Nanobody variants against a SUKH-4 immunity protein

The surface this nanobody covers is made largely of loops, bordered by helices, and it mixes acidic side chains, aromatic rings and exposed backbone. It belongs to a SUKH-4 immunity protein from Actinomycetes, possibly to just one domain of it. All structures and binding outcomes here are computational estimates, and none has been measured.

Target sequence: MPLDEQQTWALLRELDEPGHWEVPHDFDGPAARARFERLAERLERLFDCSCEVDRHVQDASHLGRIVIPADATAALDQVTVTVSNFGGLVAVTLGNPGSYDEDEEREFFPASVRRRLEDELEALGYLPVSEHPLWTKYTGISGFDALYPPDRPPSWWDRFFDYL

Starting nanobody: QVQLVETGGGLVQAGGSLRLSCATSGFFFSFSRMGWYRQAPGKERELVASISSNGLTKYADSVKGRFTISRDNAKNTISLEMNSLKPDDTAVYYCNILSRRPRARDNWGQGTQVTVSS

The predicted pose of the binder on its target:
Amino acid sequence: MPLDEQQTWALLRELDEPGHWEVPHDFDGPAARARFERLAERLERLFDCSCEVDRHVQDASHLGRIVIPADATAALDQVTVTVSNFGGLVAVTLGNPGSYDEDEEREFFPASVRRRLEDELEALGYLPVSEHPLWTKYTGISGFDALYPPDRPPSWWDRFFDYL
Amino acid sequence: QVQLVETGGGLVQAGGSLRLSCATSGFFFSFSRMGWYRQAPGKERELVASISSNGLTKYADSVKGRFTISRDNAKNTISLEMNSLKPDDTAVYYCNILSRRPRARDNWGQGTQVTVSS
């Protein structure tokens, strides 16, 4: 079960370490990579597909991304799984992150498919979060916003799930 | 890096038609949800039509039934066929990746002017 919005905000504020924009201070790269590879294998079996996997992510707050083609699910676009370097957080999105709002997602992304995906994520110790509250302006106190021009502030998505 | 070049605008009388084209480069076009936007003077830019990587389309109520968005993944282009044009459609038209990610949202072309006279 994904966190509700208030639980999500509490966790994001907890994970928002000053000076650690790419990975947390205690990041175990090999362990994170191994879990990500197991996830990719499980998703390919679950959906009987060859998923596109982005493994070579640098200068980012996310570890990698797995793309499930649309014809492998009942969803009306590809499904993207983005794994954060922080807190075991993972976001499941219809299409590329940020491409659909909540109403569109409800219409085009079957709840049963999302549940199957999230069950696999939880079985591997990941914590699924909704992308939708993360598109709001970053309001954390870690200083992350100083990396951006004042007229183009980052979002909470940028803090945990995107390139720096 | 991301480049978006809009063409096909012009002056047309009310009731007329235009077809806009958008040439793209510098991103994975075939996997991107794309949109056509417009901005009239003194107004905010608004989304008028969108198309998913798999061809699912959506339209703003103000253009529904009159505009048709399409894509050509082989040429990395999207198009907007505009019929039954009204003076209220007068604006600069832009294409872009439809995403709330700042880097996608911040790469705008020069746009193409559409002017509809009464």

Residues are numbered sequentially along each chain, without an antibody numbering scheme. Every swap is in the binder, and each variant is built on and compared with the current lead, initially the starting nanobody.

Q: Is this binder improved by S99E?

A: It appears not; predicted binding worsens. The binder's S99, in CDR3, hydrogen bonds to the backbone of target P97. With glutamate there, the complex cannot be modelled reliably. A longer, negatively charged side chain is probably a poor substitute for a small hydroxyl so close to the target's backbone.

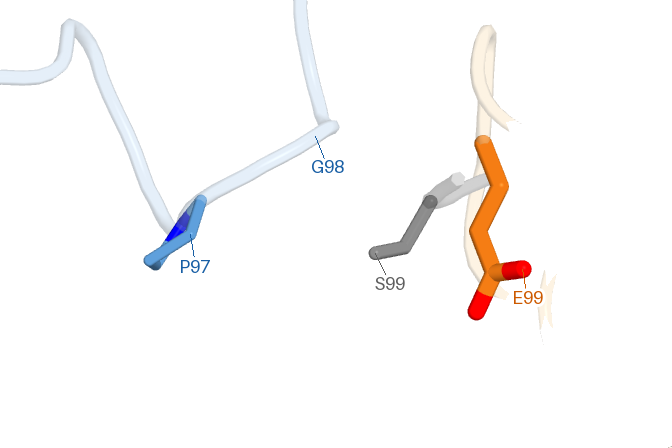
S99E beside target P97 and G98, with the old side chain in gray, the new one in orange and target residues in blue. In every panel, a dashed line is a polar contact in that particular model; the text goes by what most predictions agree on, which may be fewer bonds.

Q: Would ordering N54R/R103T give me a better binder than I have now?

A: No, the prediction is a worse binder. N54 in CDR2 only grazes target A70 and L76 to Q78, while R103 in CDR3 hydrogen bonds to the backbone of target Y163 and L164. The variant has no dependable placement. Added bulk at 54 or the loss of arginine's reach at 103 could be responsible.

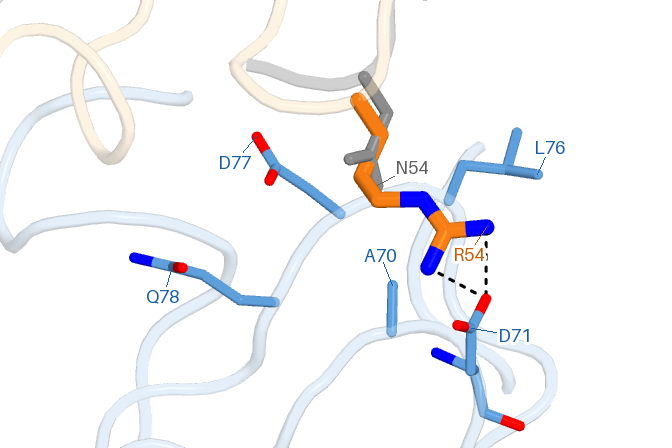
N54R with target A70, D71, L76, D77 and Q78.

Q: If the F31L/S52P variant were made, would it lose grip on the target?

A: Yes, its grip is expected to loosen. F31 in CDR1 rests against target Q78 and makes a backbone hydrogen bond to target N96. S52 in CDR2 lightly brushes target L76, D77 and Y100. How the variant sits is uncertain. Leucine removes a flat ring and proline constrains the backbone, and their effects cannot be separated.

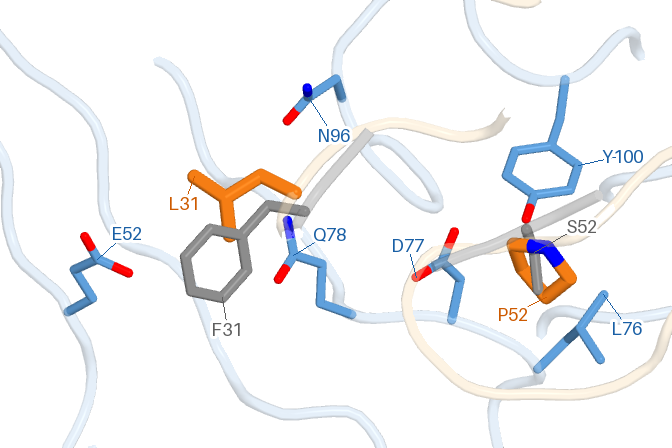
F31L/S52P with target E52, L76, D77, Q78, N96 and Y100.

Q: Does S52D/S99T/R101G render the binder less effective at binding the target?

A: Yes, it is predicted to be less effective, and no convincing complex emerges. Aspartate at 52 would bring a negative charge near target D77. Threonine adds a branch where the binder's S99 bonds to target P97. Glycine removes the CDR3 side chain that lies against target W135 and forms a salt bridge with target D162. Any of these could contribute.

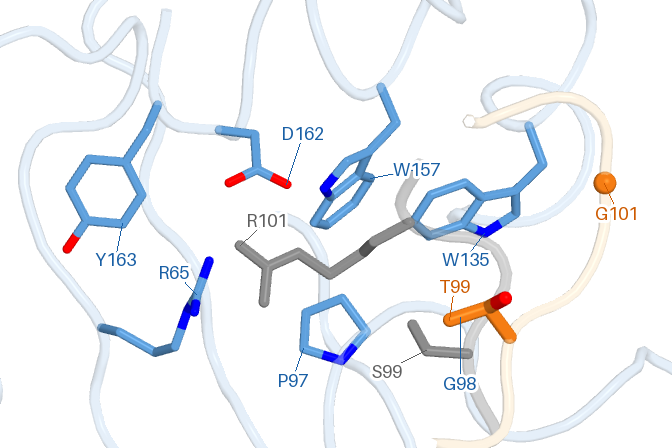
R101G and S99T laid onto the earlier pose, near target R65, P97, G98, W135 and D162.

Q: Is R33Y an improvement?

A: It appears not; computed binding weakens. R33 in CDR1 forms a salt bridge with target E104, hydrogen bonds to the backbone of target S99, and packs against target S99 and Y100. The tyrosine variant finds no clear position on the target. Its ring could offer packing, but it probably cannot replace arginine's charge and flexible reach.

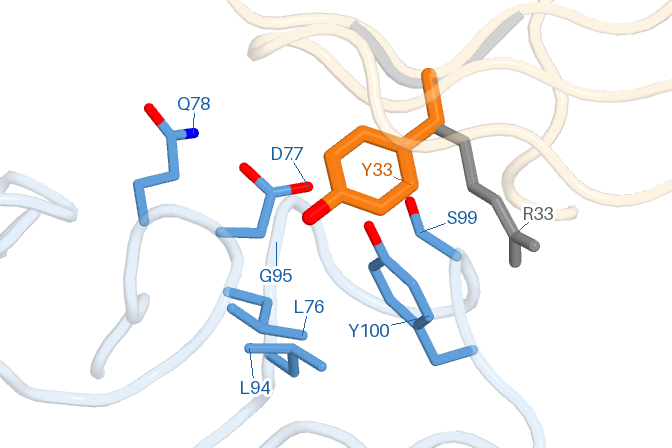
R33Y laid onto the earlier pose, near target L76, D77, Q78, S99 and Y100.

Q: Would ordering R100S get me a better binder?

A: No, a worse one is expected. The binder's R100, in CDR3, hydrogen bonds to the backbone of target G98 and Y100 and to target H132. It also packs against target G98 and W135 and pairs with the charge of target E131. With serine, the binding arrangement becomes doubtful, plausibly because so short a side chain cannot span these partners.

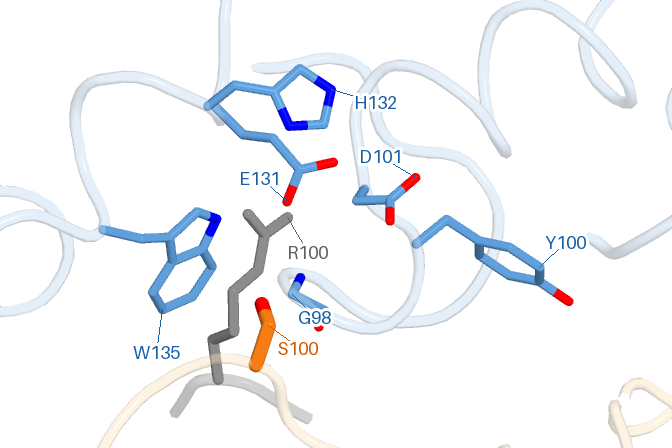
R100S laid onto the earlier pose, near target G98, Y100, E131, H132 and W135.

Q: If the F31H variant were made, would it lose grip?

A: No, its modelled grip tightens. Histidine keeps both the packing against target Q78 and the backbone hydrogen bond to target N96. A smaller, more polar ring may suit these polar neighbors, but the unchanged contacts do not explain the gain. This variant becomes the current lead.

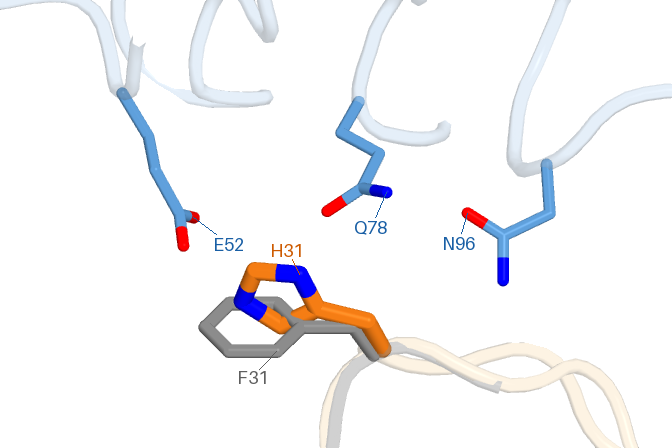
F31H with target E52, Q78 and N96.

Q: Does L98P make the binder less effective?

A: Yes, it is predicted to be far less effective. L98 in CDR3 makes only glancing contact with target G98 and S99, yet the proline variant cannot be placed with confidence. Proline restricts the backbone and lacks an amide hydrogen, so it may distort the stretch that presents the binder's S99 and R100.

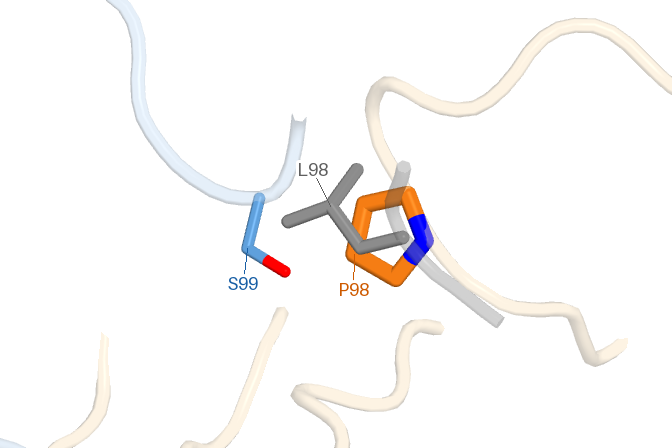
L98P laid onto the earlier pose, near target S99.

Q: Is the binder improved by L98V/R101S?

A: It appears so, by prediction. Valine, like leucine, only skims the target, at its S99. Serine at 101 still packs against target W135 but gives up the salt bridge to target D162, while the binder's R103 gains one to target D158. Arginine is thus dispensable at 101 in this setting, though neither swap can be credited alone. Both pass into the current lead.

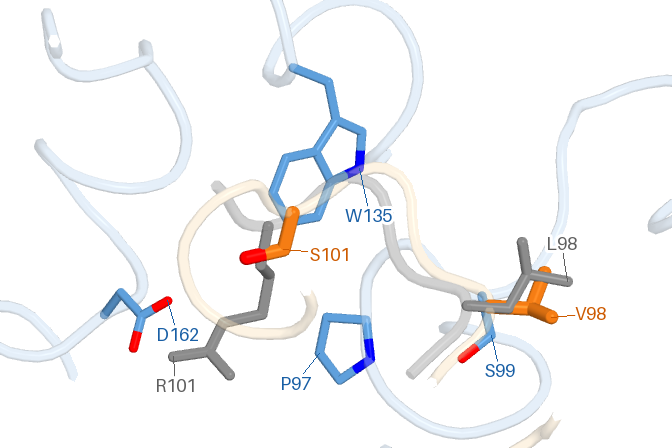
L98V/R101S with target P97, S99, W135 and D162.

Q: Would ordering S53K give me a better binder?

A: No, the prediction is a much worse binder. S53 in CDR2 hydrogen bonds to target D77. Lysine might seem a natural partner for aspartate, but the variant yields no trustworthy complex. The likely difficulty is length: where serine already reaches its partner, lysine may have no room.

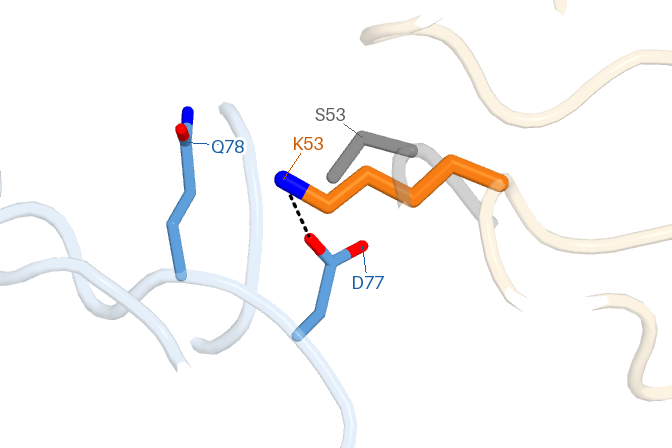
S53K with target D77 and Q78.

Q: Would the S52N variant lose grip on the target?

A: No, its grip is expected to tighten. Serine hardly engages target L76, D77 and Y100, whereas asparagine hydrogen bonds to the L76 backbone and to Y100 and packs against D77. Its neutral amide seems to supply the needed reach without the charge of the aspartate tried earlier. S52N joins the current lead.

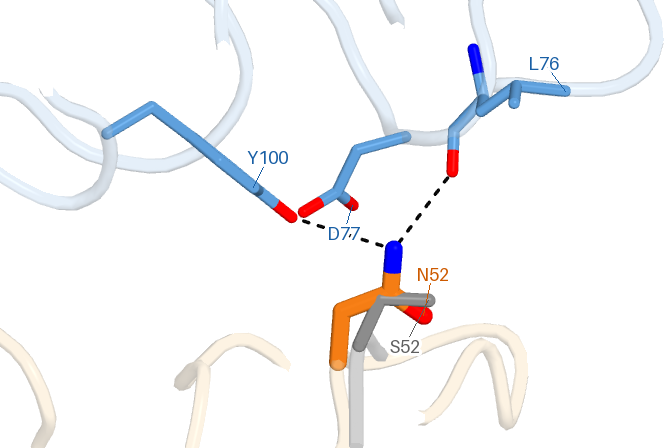
S52N with target L76, D77 and Y100.

Q: Does V98Y render the binder less effective?

A: Yes, less effective in the prediction. Tyrosine, like valine, only brushes target S99. Elsewhere, the binder's H31 gains a hydrogen bond to target E52, while its N52 stops packing against target D77. The large ring adds no useful contact of its own and may nudge neighboring loops.

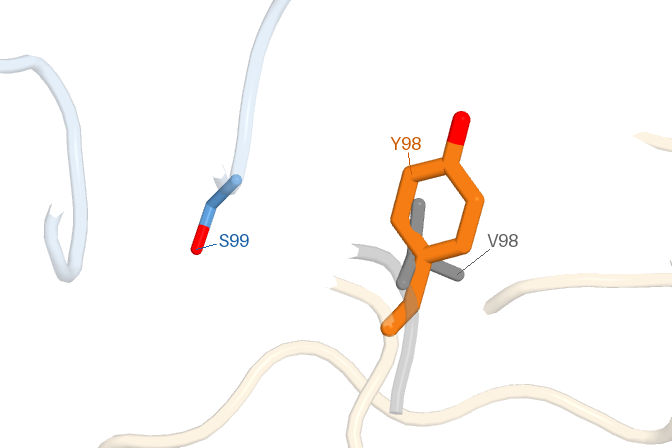
V98Y with target S99.

Q: Is the binder improved by S32D/S99R/D106E?

A: It appears not; predicted binding worsens greatly. In CDR1, aspartate at 32 turns a faint contact with target N96 into packing and a hydrogen bond. In CDR3, glutamate at 106 preserves the packing and salt bridge with target R152. Arginine at 99 finds no stable partner, whereas serine lay lightly against target P97 to S99.

The whole binder shifts. Its H31 gains hydrogen bonds to target D77, N96 and S99, but its R33 loses packing with target Y100, and its N52 loses its hold on target L76 and D77. Bulk at 99 is a plausible cause, although this variant does not isolate it.

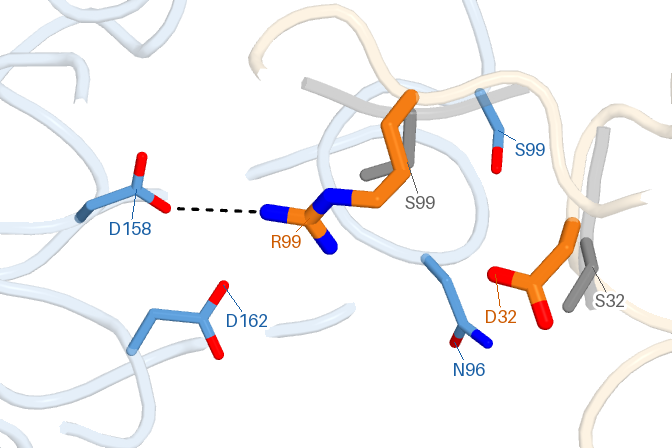
S99R and S32D, with the old binder laid onto the new pose, near target N96, S99, D158 and D162.

Q: Would ordering L56P/S99A/R100E give me a better binder?

A: No, a far worse one is expected, with no credible binding position. Proline replaces the CDR2 leucine that packs against target L76 and F108. Alanine removes the hydroxyl at 99. Glutamate replaces the arginine contacting target G98, H132 and W135, and would put negative charge near target E131. That reversal is suspect given R100S, but all three swaps may contribute.

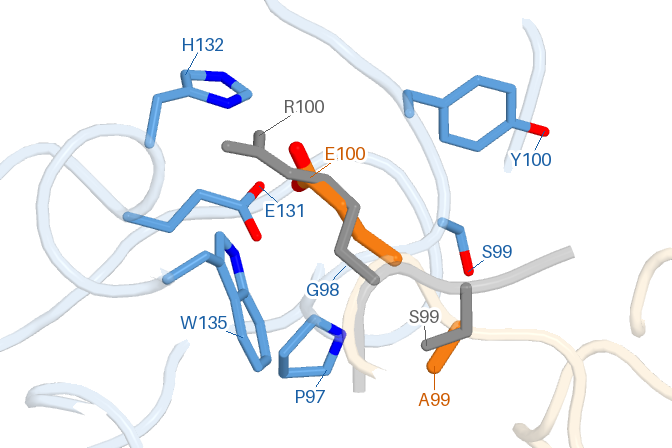
R100E and S99A with target P97 to Y100, E131, H132 and W135.

Q: If the S32N/K58L/R103S variant were made, would it lose grip?

A: No, its predicted grip tightens. Asparagine at 32 forms a hydrogen bond to target N96, which serine scarcely reached. In CDR2, leucine at 58 trades a salt bridge with target E104 for packing against target F108. Serine at 103 makes no lasting contact, giving up arginine's salt bridge with target D162 and its interactions with target Y163. The new contacts may outweigh these losses, particularly as the binder's R33 still pairs with target E104. All three swaps enter the current lead, with their individual shares unknown.

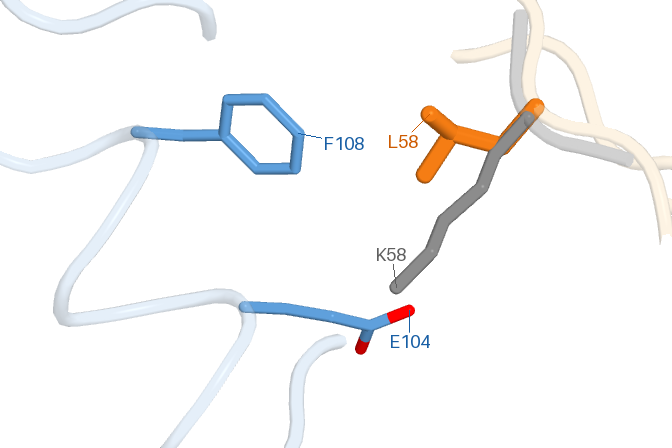
K58L with target E104 and F108.

Q: Does A104L render the binder less effective?

A: Yes, it is computed to be less effective. Neither alanine nor leucine at this CDR3 position touches the target consistently, so the contacts offer no explanation. The current lead keeps alanine.

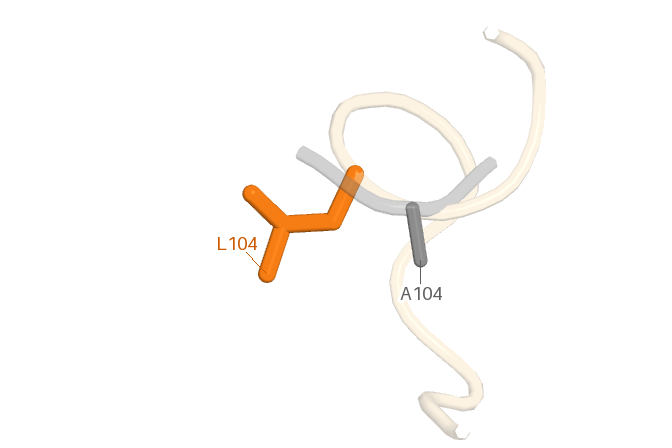
A104L, with no target residue close enough to be drawn.

The best design overall carries F31H/S32N/S52N/K58L/L98V/R101S/R103S. It is predicted to bind far better than the starting nanobody, and its interface is modelled with confidence.

Final nanobody: QVQLVETGGGLVQAGGSLRLSCATSGFFFSHNRMGWYRQAPGKERELVASINSNGLTLYADSVKGRFTISRDNAKNTISLEMNSLKPDDTAVYYCNIVSRSPSARDNWGQGTQVTVSS

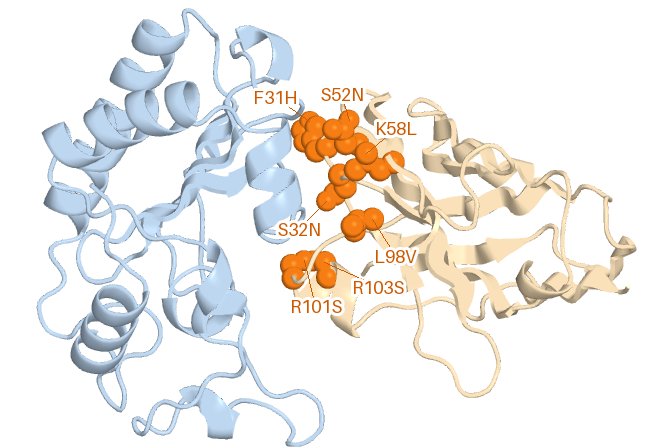
The final complex, with the target in pale blue, the binder in pale orange and side chains that differ from the start as orange spheres.

For this target, the predictions favor arginine at binder positions 33 and 100. Both combine packing with hydrogen bonds to the backbone of the target's G98 to Y100 loop, with the first reaching target E104 and the second target E131, H132 and W135. Small serines are favored at 53, for target D77, and at 99, for the backbone of target P97. Asparagine at 52 links target L76, D77 and Y100. Histidine is preferred to phenylalanine at 31, though it has no notable contact in the final model.

With less direct support, the predictions favor asparagine at 32 for target N96, leucines at 56 and 58 against target F108, a compact valine at 98 and serine at 101 against target W135. At the edge, the binder's R105 pairs with target D158 and its D106 rests against target R152.

The predictions argue against replacing the arginines at 33 and 100, long charged side chains at 53 or 99, proline or tyrosine at 98, and leucine at 104. Despite the target's many acidic residues, they favor positive charge at particular sites, and the best design does without it at 58, 101 and 103.